Designing a minibinder against RecO

The surface this binder covers on RecO, a DNA recombination and repair protein from Staphylococcaceae, spans several strands, their adjoining loops and a helical stretch. Much of it is hydrophobic, with charged residues scattered around it.

Target sequence: MRQKGIIIKAVDYGESDKIITILNEHGAKVPLMARRAKKVKTGLQAQTQLFVYGLFIYNKWRGMGTLNSVDVISQHYKLQMDLYVRQLCVSGS

Starting binder, a 72-residue helical design: DSEEEAEKIMKIIRKKFEEVVKSNSKKAMVSYLFKLSAFKNRLPGYEVDLSMFIKGIMVKLLQAIEEIEKNQ

A model of the two together, with the target as the first chain:
């Protein structure tokens, strides 16, 4: 499964894992096991922090899913402040 | 200059936050949370103050969403 989300909760689980909860665009909460998220070589330490916004790729079973990867959406962008501020303030006004 | 522009943006963000919370609409709060997240991801790395301000607003939005869920 692939879904845009925001990490709204992240807690340590055991020595190397995290349990994260993402909020999707519909307001639903999706709990995910992020295996080895605390290990440097997985590259998940930064990607499983609170308020990470991106595309979450995960397998879902009954109950808790398992995180496969996170594609963080755009971090290096030249700023056009008027365009982006306008998008924040209104939708449809 | 860039400092003055960031302050204008903070005022706009706070005003919209207050409107969204006053609406008492979970849908509006979630929508605004995603817009803020996308905007924050587009900020250049030197906009530390604005980025931290937006994170603070996002925390308050999540708290408001949780209050709605608790009552409904």
């Amino acid at each position: 499964m692939r879904q845009k989300g925001i990490i709204i909760k992240a807690v340590d689980y055991g020595e190397s894992d995290k349990i994260i909860t993402i909020l999707n665009e519909h307001g639903a909460k999706v709990p995910l096991m992020a295996r080895r998220a605390k290990k440097v070589k997985t590259g998940l330490q930064a990607q499983t922090q609170l308020f990470v916004y991106g595309l979450f790729i995960y397998n879902k079973w009954r109950g808790m899913g398992t995180l496969n990867s996170v594609d963080v959406i755009s971090q290096h962008y030249k700023l056009q402040m008027d365009l982006y501020v306008r998008q924040l303030c209104v939708s449809g006004s | 200059d860039s400092e003055e522009e960031a302050e204008k943006i903070m005022k706009i963000i706070r005003k919209k936050f207050e409107e969204v919370v006053k609406s008492n609409s979970k849908k509006a709060m979630v929508s605004y949370l995603f817009k803020l997240s996308a905007f924050k991801n587009r900020l250049p790395g030197y906009e530390v103050d604005l980025s931290m301000f937006i994170k603070g607003i996002m925390v308050k939005l999540l708290q408001a969403i949780e209050e709605i869920e608790k009552n409904q």

Every structure and outcome here comes from computation, and none has been tested by experiment. Each round mutates the incumbent, the best binder so far, and is judged against it.

In round 1, helix 2's L33 rests on target I6, while K35 grazes target L88 and helix 3's L50 grazes target M81. What does L33K/K35D/L50K do? It is predicted to be very harmful, and no reliable bound structure emerges. Placing charges where two leucines were may be costly, though the three mutations cannot be separated.

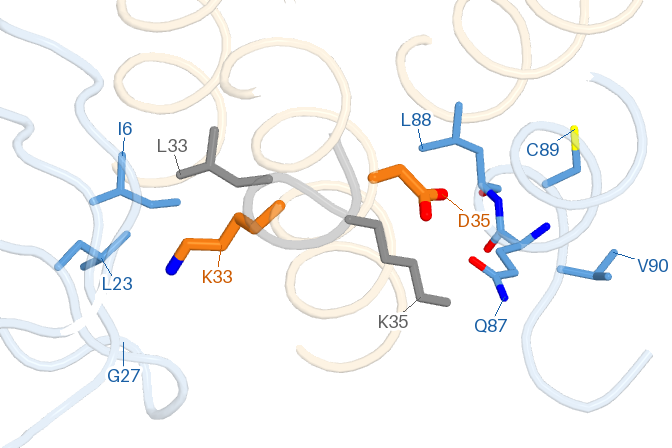
K35D and L33K overlaid on the earlier pose near target I6 and L88, with old side chains gray, new ones orange and target residues blue. The close-ups each come from a single predicted structure, whose polar contacts are dashed; the text counts only contacts that most of the models share.

Round 2 tries R42G in helix 2, where the arginine lies against target Y77 and Y84. Does this help or hurt? The mutation is predicted to be helpful and joins the incumbent. Glycine only skims target Q75 and Y77, and binder E5 no longer sits near the like-charged target D82. Two helix 1 contacts also go, but removing bulk may let helix 2 settle more comfortably.

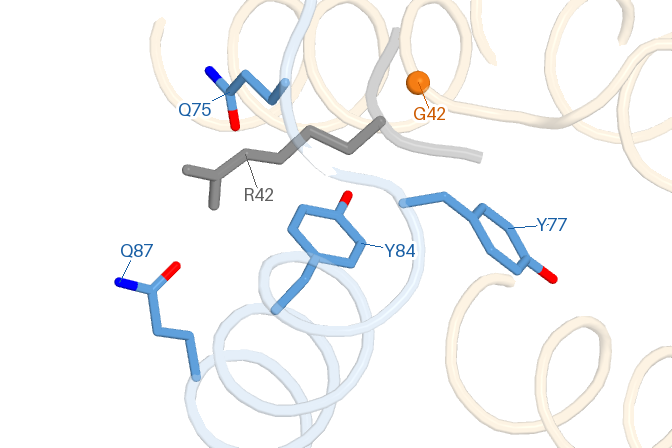
R42G with target Q75, Y77 and Y84.

What about K16F/G42Y/K55S in round 3, where K16 in helix 1 touches target L88, G42 skims target Y77, and K55 in helix 3 meets target F51? The prediction is that it is very harmful. F16 and S55 keep their partners and Y42 reaches target Q75, H76 and Y77, but binder N41 stops nestling against target Y53. Renewed bulk at 42 is one suspect.

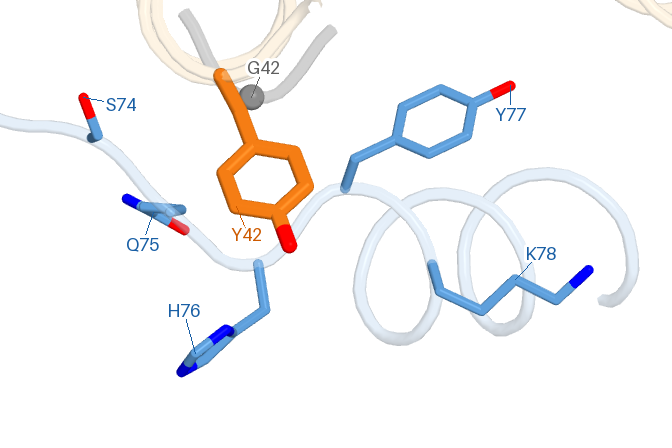
G42Y with target Q75, H76 and Y77.

Round 4 changes helix 2, where S37 touches target I6 and Y53, F39 touches target M81 and Y84, and N41 hydrogen-bonds to the backbone of target Y53 and I73. How does S37G/F39Y/N41Q fare? It is predicted to be helpful and is carried forward. The binder shifts, leaving G37 with faint contacts and Y39 with no consistent partner. Q41 keeps both hydrogen bonds and adds contact with target V72. Its longer reach may suit this strand edge, but no mutation is tested alone.

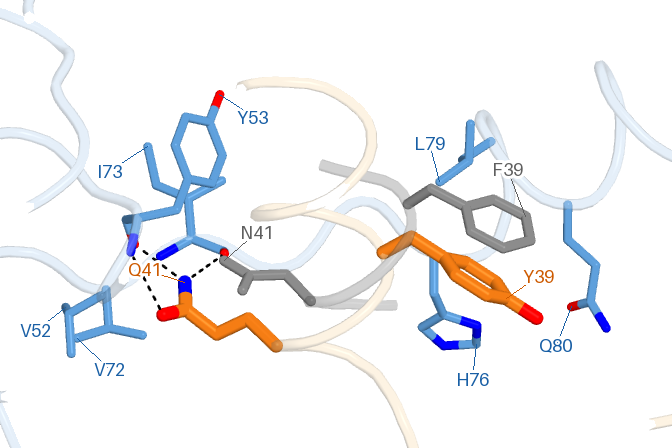
N41Q and F39Y with target V52, Y53, V72 and I73.

What happens in round 5 when Q41R replaces that backbone-bonded glutamine? This single change is predicted to be very harmful. The binder moves, both hydrogen bonds vanish, and the arginine merely brushes target M81 and C89. An amide can both donate and accept hydrogen bonds, which a long, charged arginine probably cannot match here.

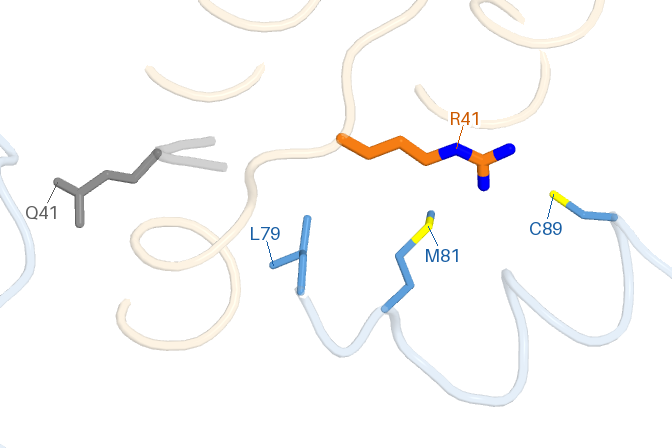
Q41R with target L79, M81 and C89, the old binder overlaid on the new pose.

In round 6, helix 2's F34 fills a patch including target I6, L23, E25 and Y53, G42 has no regular partner, and helix 3's E69 forms a salt bridge with target K29. Where does F34V/G42L/E69Q lead? The set is predicted to be very harmful, with no dependable docking. Valine may underfill the patch, leucine adds bulk at 42, and glutamine cannot form the salt bridge. Any of these could contribute.

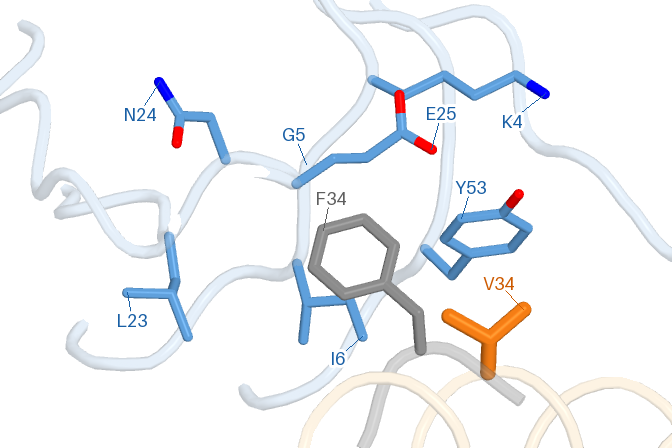
F34V overlaid on the earlier pose, with target I6, L23, E25 and Y53.

With F34 in that same patch, Y39 unengaged and helix 3's M58 against target F51, what comes of F34E/Y39F/M58L in round 7? It is predicted to be very harmful, and the binder finds no convincing placement. The likeliest cause is a carboxylate in a hydrophobic patch beside the target's own E25, since the other two swaps are conservative.

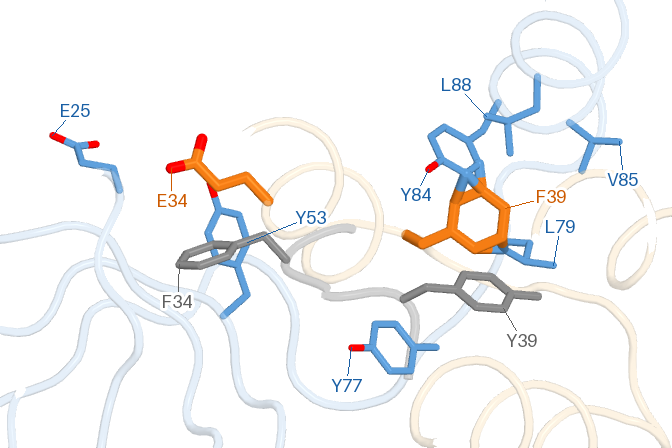
F34E and Y39F with target E25, Y53, Y84 and L88.

Round 8 brings K8R/A38G/Q41D. Helix 1's K8 has no lasting contact, helix 2's A38 sits on target Y53, and Q41 bonds to the target backbone. What is the effect? Very harmful, by prediction. The binder docks differently, with R8 and D41 unengaged and G38 hardly reaching target Y53. Aspartate cannot donate hydrogen bonds as an amide does, and losing alanine's methyl may add to the cost.

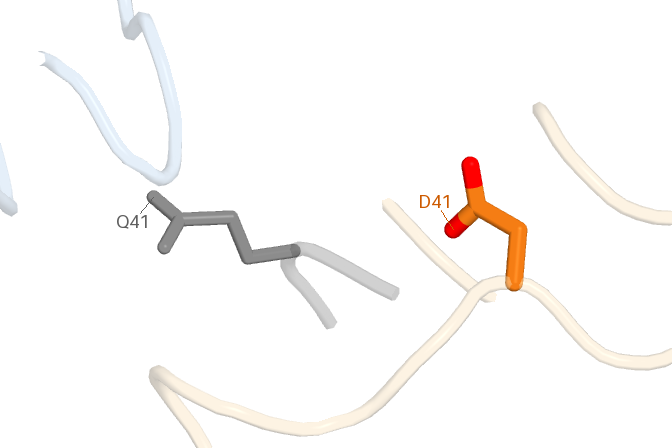
Q41D with the old binder overlaid on the new pose and no target residue near enough to draw.

In round 9, helix 1's I12 and helix 2's Y39 lack stable partners, while K26 leans on target G27. How does I12V/K26R/Y39L compare? It is predicted to be harmless but no improvement, so the incumbent stays. V12 meets target L88, R26 hydrogen-bonds to the backbone of target G27, and L39 reaches target M81 and Y84. The binder also shifts and its V30 leaves target E25, so gains may be offset.

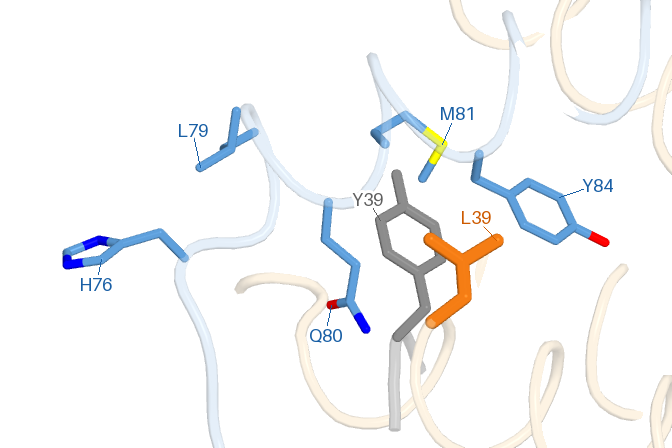
Y39L with target M81 and Y84.

Round 10 tests I12A/F34L/K55R, with I12 still unengaged, F34 in its patch and K55 on target F51. What follows? The combination is predicted to be helpful and becomes the incumbent. L34 retains target I6, E25 and Y53, R55 stays on target F51, and A12 fits against target L88 and C89. Binder I9, K15 and K35 gain contacts along the target's helical stretch. Smaller side chains may allow a closer approach, though the credit belongs to the set.

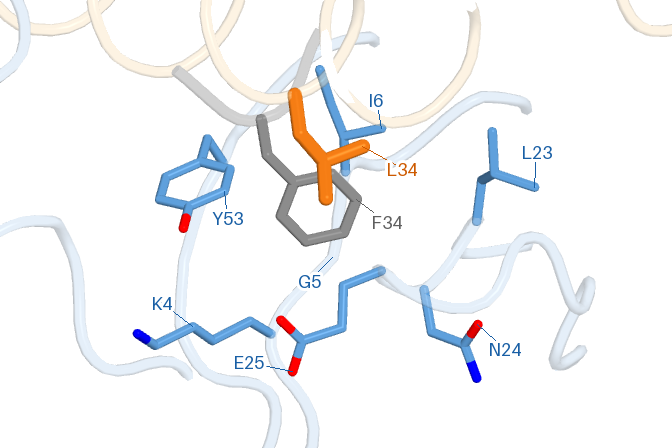
F34L with target I6, L23, E25 and Y53.

A38 now sits among target Y53, Y77 and M81. What does A38G alone do in round 11? It is predicted to be harmful. Glycine only grazes target Y53 and S74, the binder shifts, and its A12 loses target L88 and C89. The methyl probably fills a small hollow, and alanine also supports a helix better than glycine.

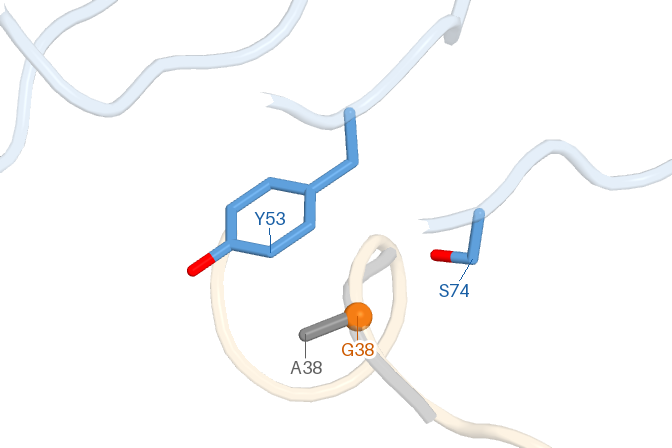
A38G with target Y53 and S74, the old binder overlaid on the new pose.

And G42L in round 12, where the glycine lightly touches target I73 and K78? The mutation is predicted to be very harmful. Leucine finds no lasting partner, and binder I9, A12 and K15 each lose a contact. With arginine also faring worse than glycine, and tyrosine part of a losing set, this position seems to have little room.

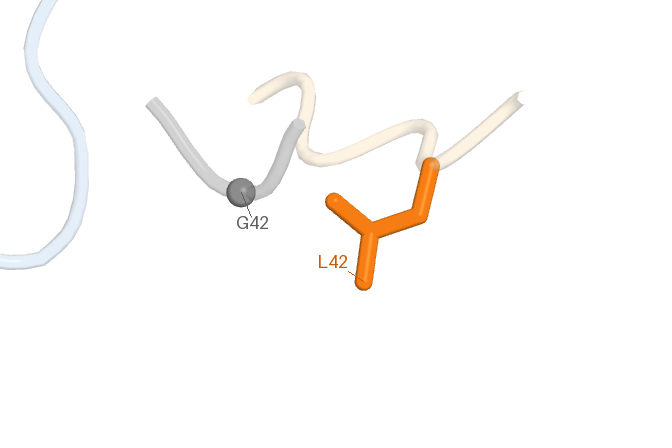
G42L with the old binder overlaid on the new pose and no target residue within drawing range.

By round 13, K8 touches target C89, L34 holds its patch, and Y39 lies against target M81, D82 and V85. How does K8R/L34M/Y39F turn out? It is predicted to be harmless, without displacing the incumbent. R8 disengages, F39 just reaches target Q75, and the flexible, hydrophobic M34 covers the patch. As the binder shifts, new hydrogen bonds to the backbone of target I73 and Q75 may compensate for lost helix 1 contacts.

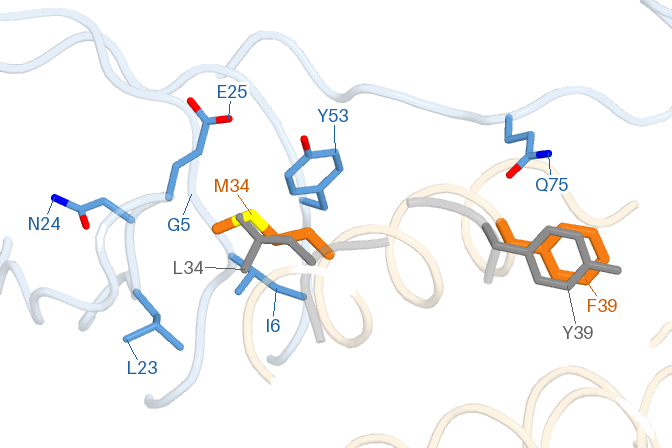
L34M and Y39F with target I6, E25, Y53 and Q75.

Does I9V matter in round 14, given that this helix 1 isoleucine rests on target V85 and C89? The swap is predicted to be harmless and is not kept. Valine touches both residues too, so the extra carbon appears dispensable.

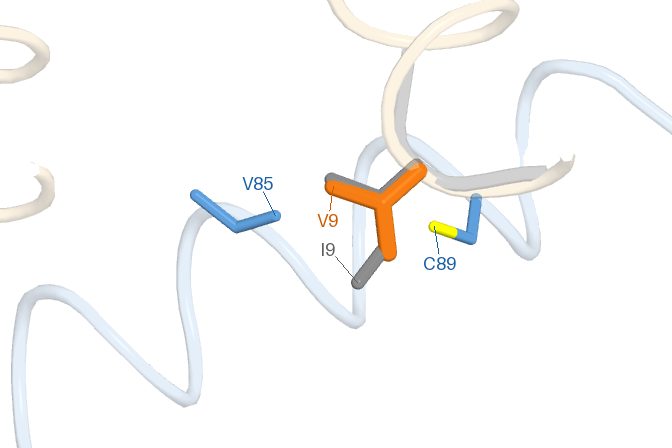
I9V with target V85 and C89.

In round 15, K8 touches target C89, helix 2's V30 meets target L23 and G27, and helix 3's E66 pairs with target K29. What of K8W/V30T/E66D? The trio is predicted to be harmful. W8 lies on target V85, T30 keeps only target L23, and D66 preserves the salt bridge. Binder I9, A12 and K35 lose contacts, while others form around target Q75. Tryptophan's bulk or threonine's polarity could be responsible.

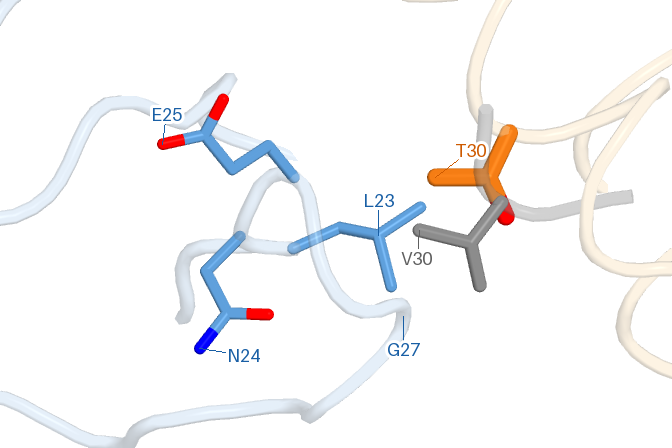
V30T with target L23 and G27.

Round 16 makes K8Q alone, at the lysine beside target C89. What changes? Little: it is predicted to be harmless, and the incumbent stands. Glutamine only brushes that cysteine, suggesting that neither the contact nor the charge matters much.

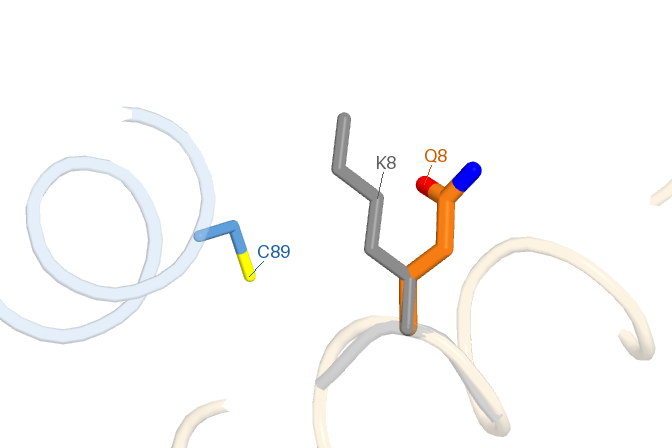
K8Q with target C89.

In round 17, K16 touches target L88, K35 touches target M81 and Y84, and Y39 touches target M81, D82 and V85. What is the verdict on K16L/K35E/Y39H? It is predicted to be harmless, though not adopted. None of the new residues holds a contact, but the binder slides and gains hydrogen bonds to the backbone of target I73 and Q75, which may make up the difference.

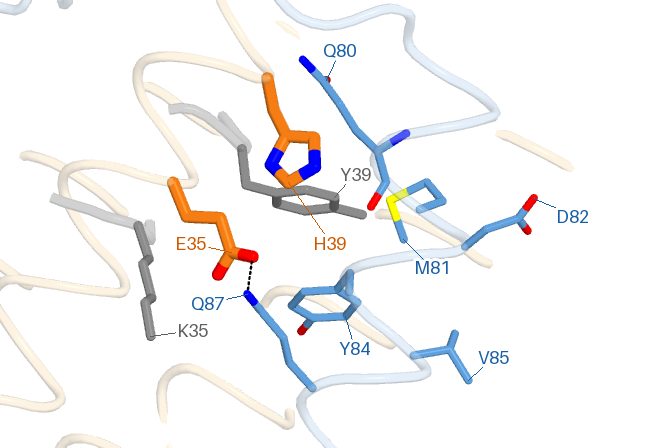
Y39H and K35E with target M81, D82, Y84 and V85.

With K16 and Y39 on those same partners and M58 against target F51, how does round 18's K16V/Y39W/M58R do? It is predicted to be very harmful. The binder shifts, V16 disengages, W39 moves to target Y77, and R58 stays on target F51. Helix 1 loses contacts, but it does so in harmless rounds too, so the contacts alone do not explain the drop.

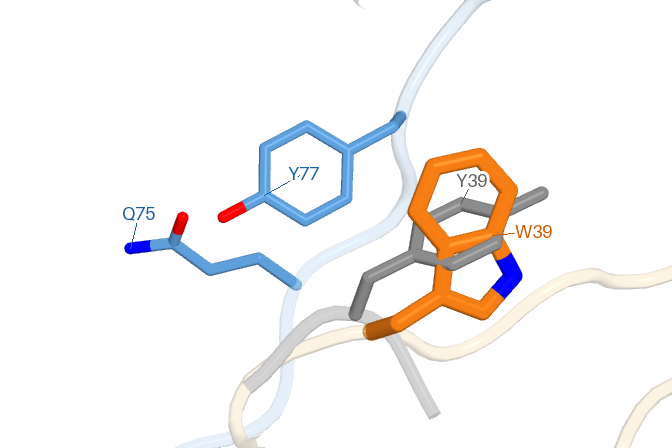
Y39W with target Q75 and Y77, the old binder overlaid on the new pose.

Round 19 makes A12I/L34Y/K35V, where A12 meets target L88 and C89, L34 meets target I6, E25 and Y53, and K35 meets target M81 and Y84. Better or worse? It is predicted to be harmful. Y34 hydrogen-bonds to the backbone of target K4, L23 and E25, but I12 keeps only target L88 and V35 has no partner. Binder I9, K15 and K16 lose contacts, perhaps because the larger residues displace helix 1.

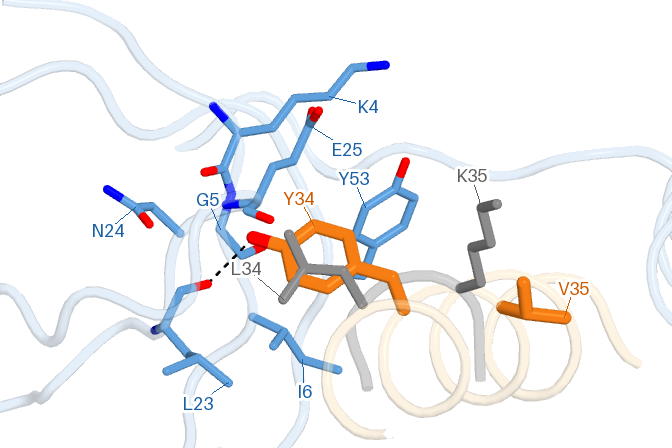
L34Y and K35V with target K4, I6, L23, E25 and Y53.

The best design overall is the round 10 incumbent, carrying I12A/F34L/S37G/F39Y/N41Q/R42G/K55R. It is predicted to bind far better than the start, with a confidently modelled interface.

Final binder: DSEEEAEKIMKAIRKKFEEVVKSNSKKAMVSYLLKLGAYKQGLPGYEVDLSMFIRGIMVKLLQAIEEIEKNQ

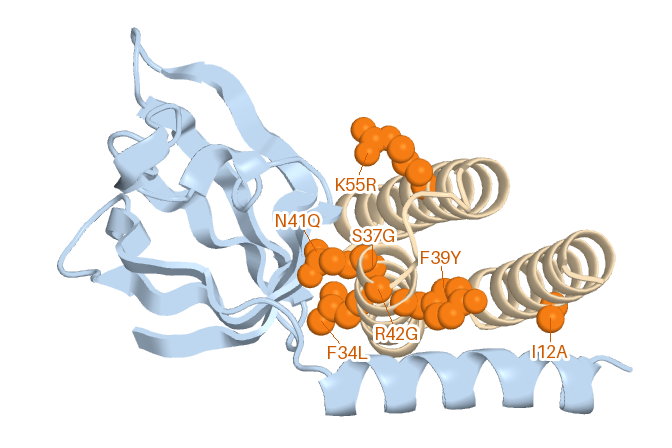
The final complex, with the target pale blue, the binder pale orange and side chains that differ from the start as orange spheres.

The predictions favor a binder whose helix 2 lies close against the target. Single mutations give the firmest guidance: glutamine at binder position 41 for bonding to the backbone of target Y53, alanine at 38 against that tyrosine, and glycine at 42. Mutations made in groups suggest a sizeable hydrophobic residue at 34, such as leucine or methionine, for the patch at target I6 and Y53, and a small one at 12 facing target L88 and C89.

Around that core, the modelled interface uses isoleucine or valine at 9 against target V85 and C89, hydrophobic residues at 30 and 33 against target L23 and I6, M58 and V59 against target F51, and glutamates at 66 and 69 paired with target K29. Binder positions 8, 16, 35 and 39 tolerate some variation. The predictions argue against bulk at 42, glycine at 38 and charge at 41, and less conclusively against charge at 33 or 34.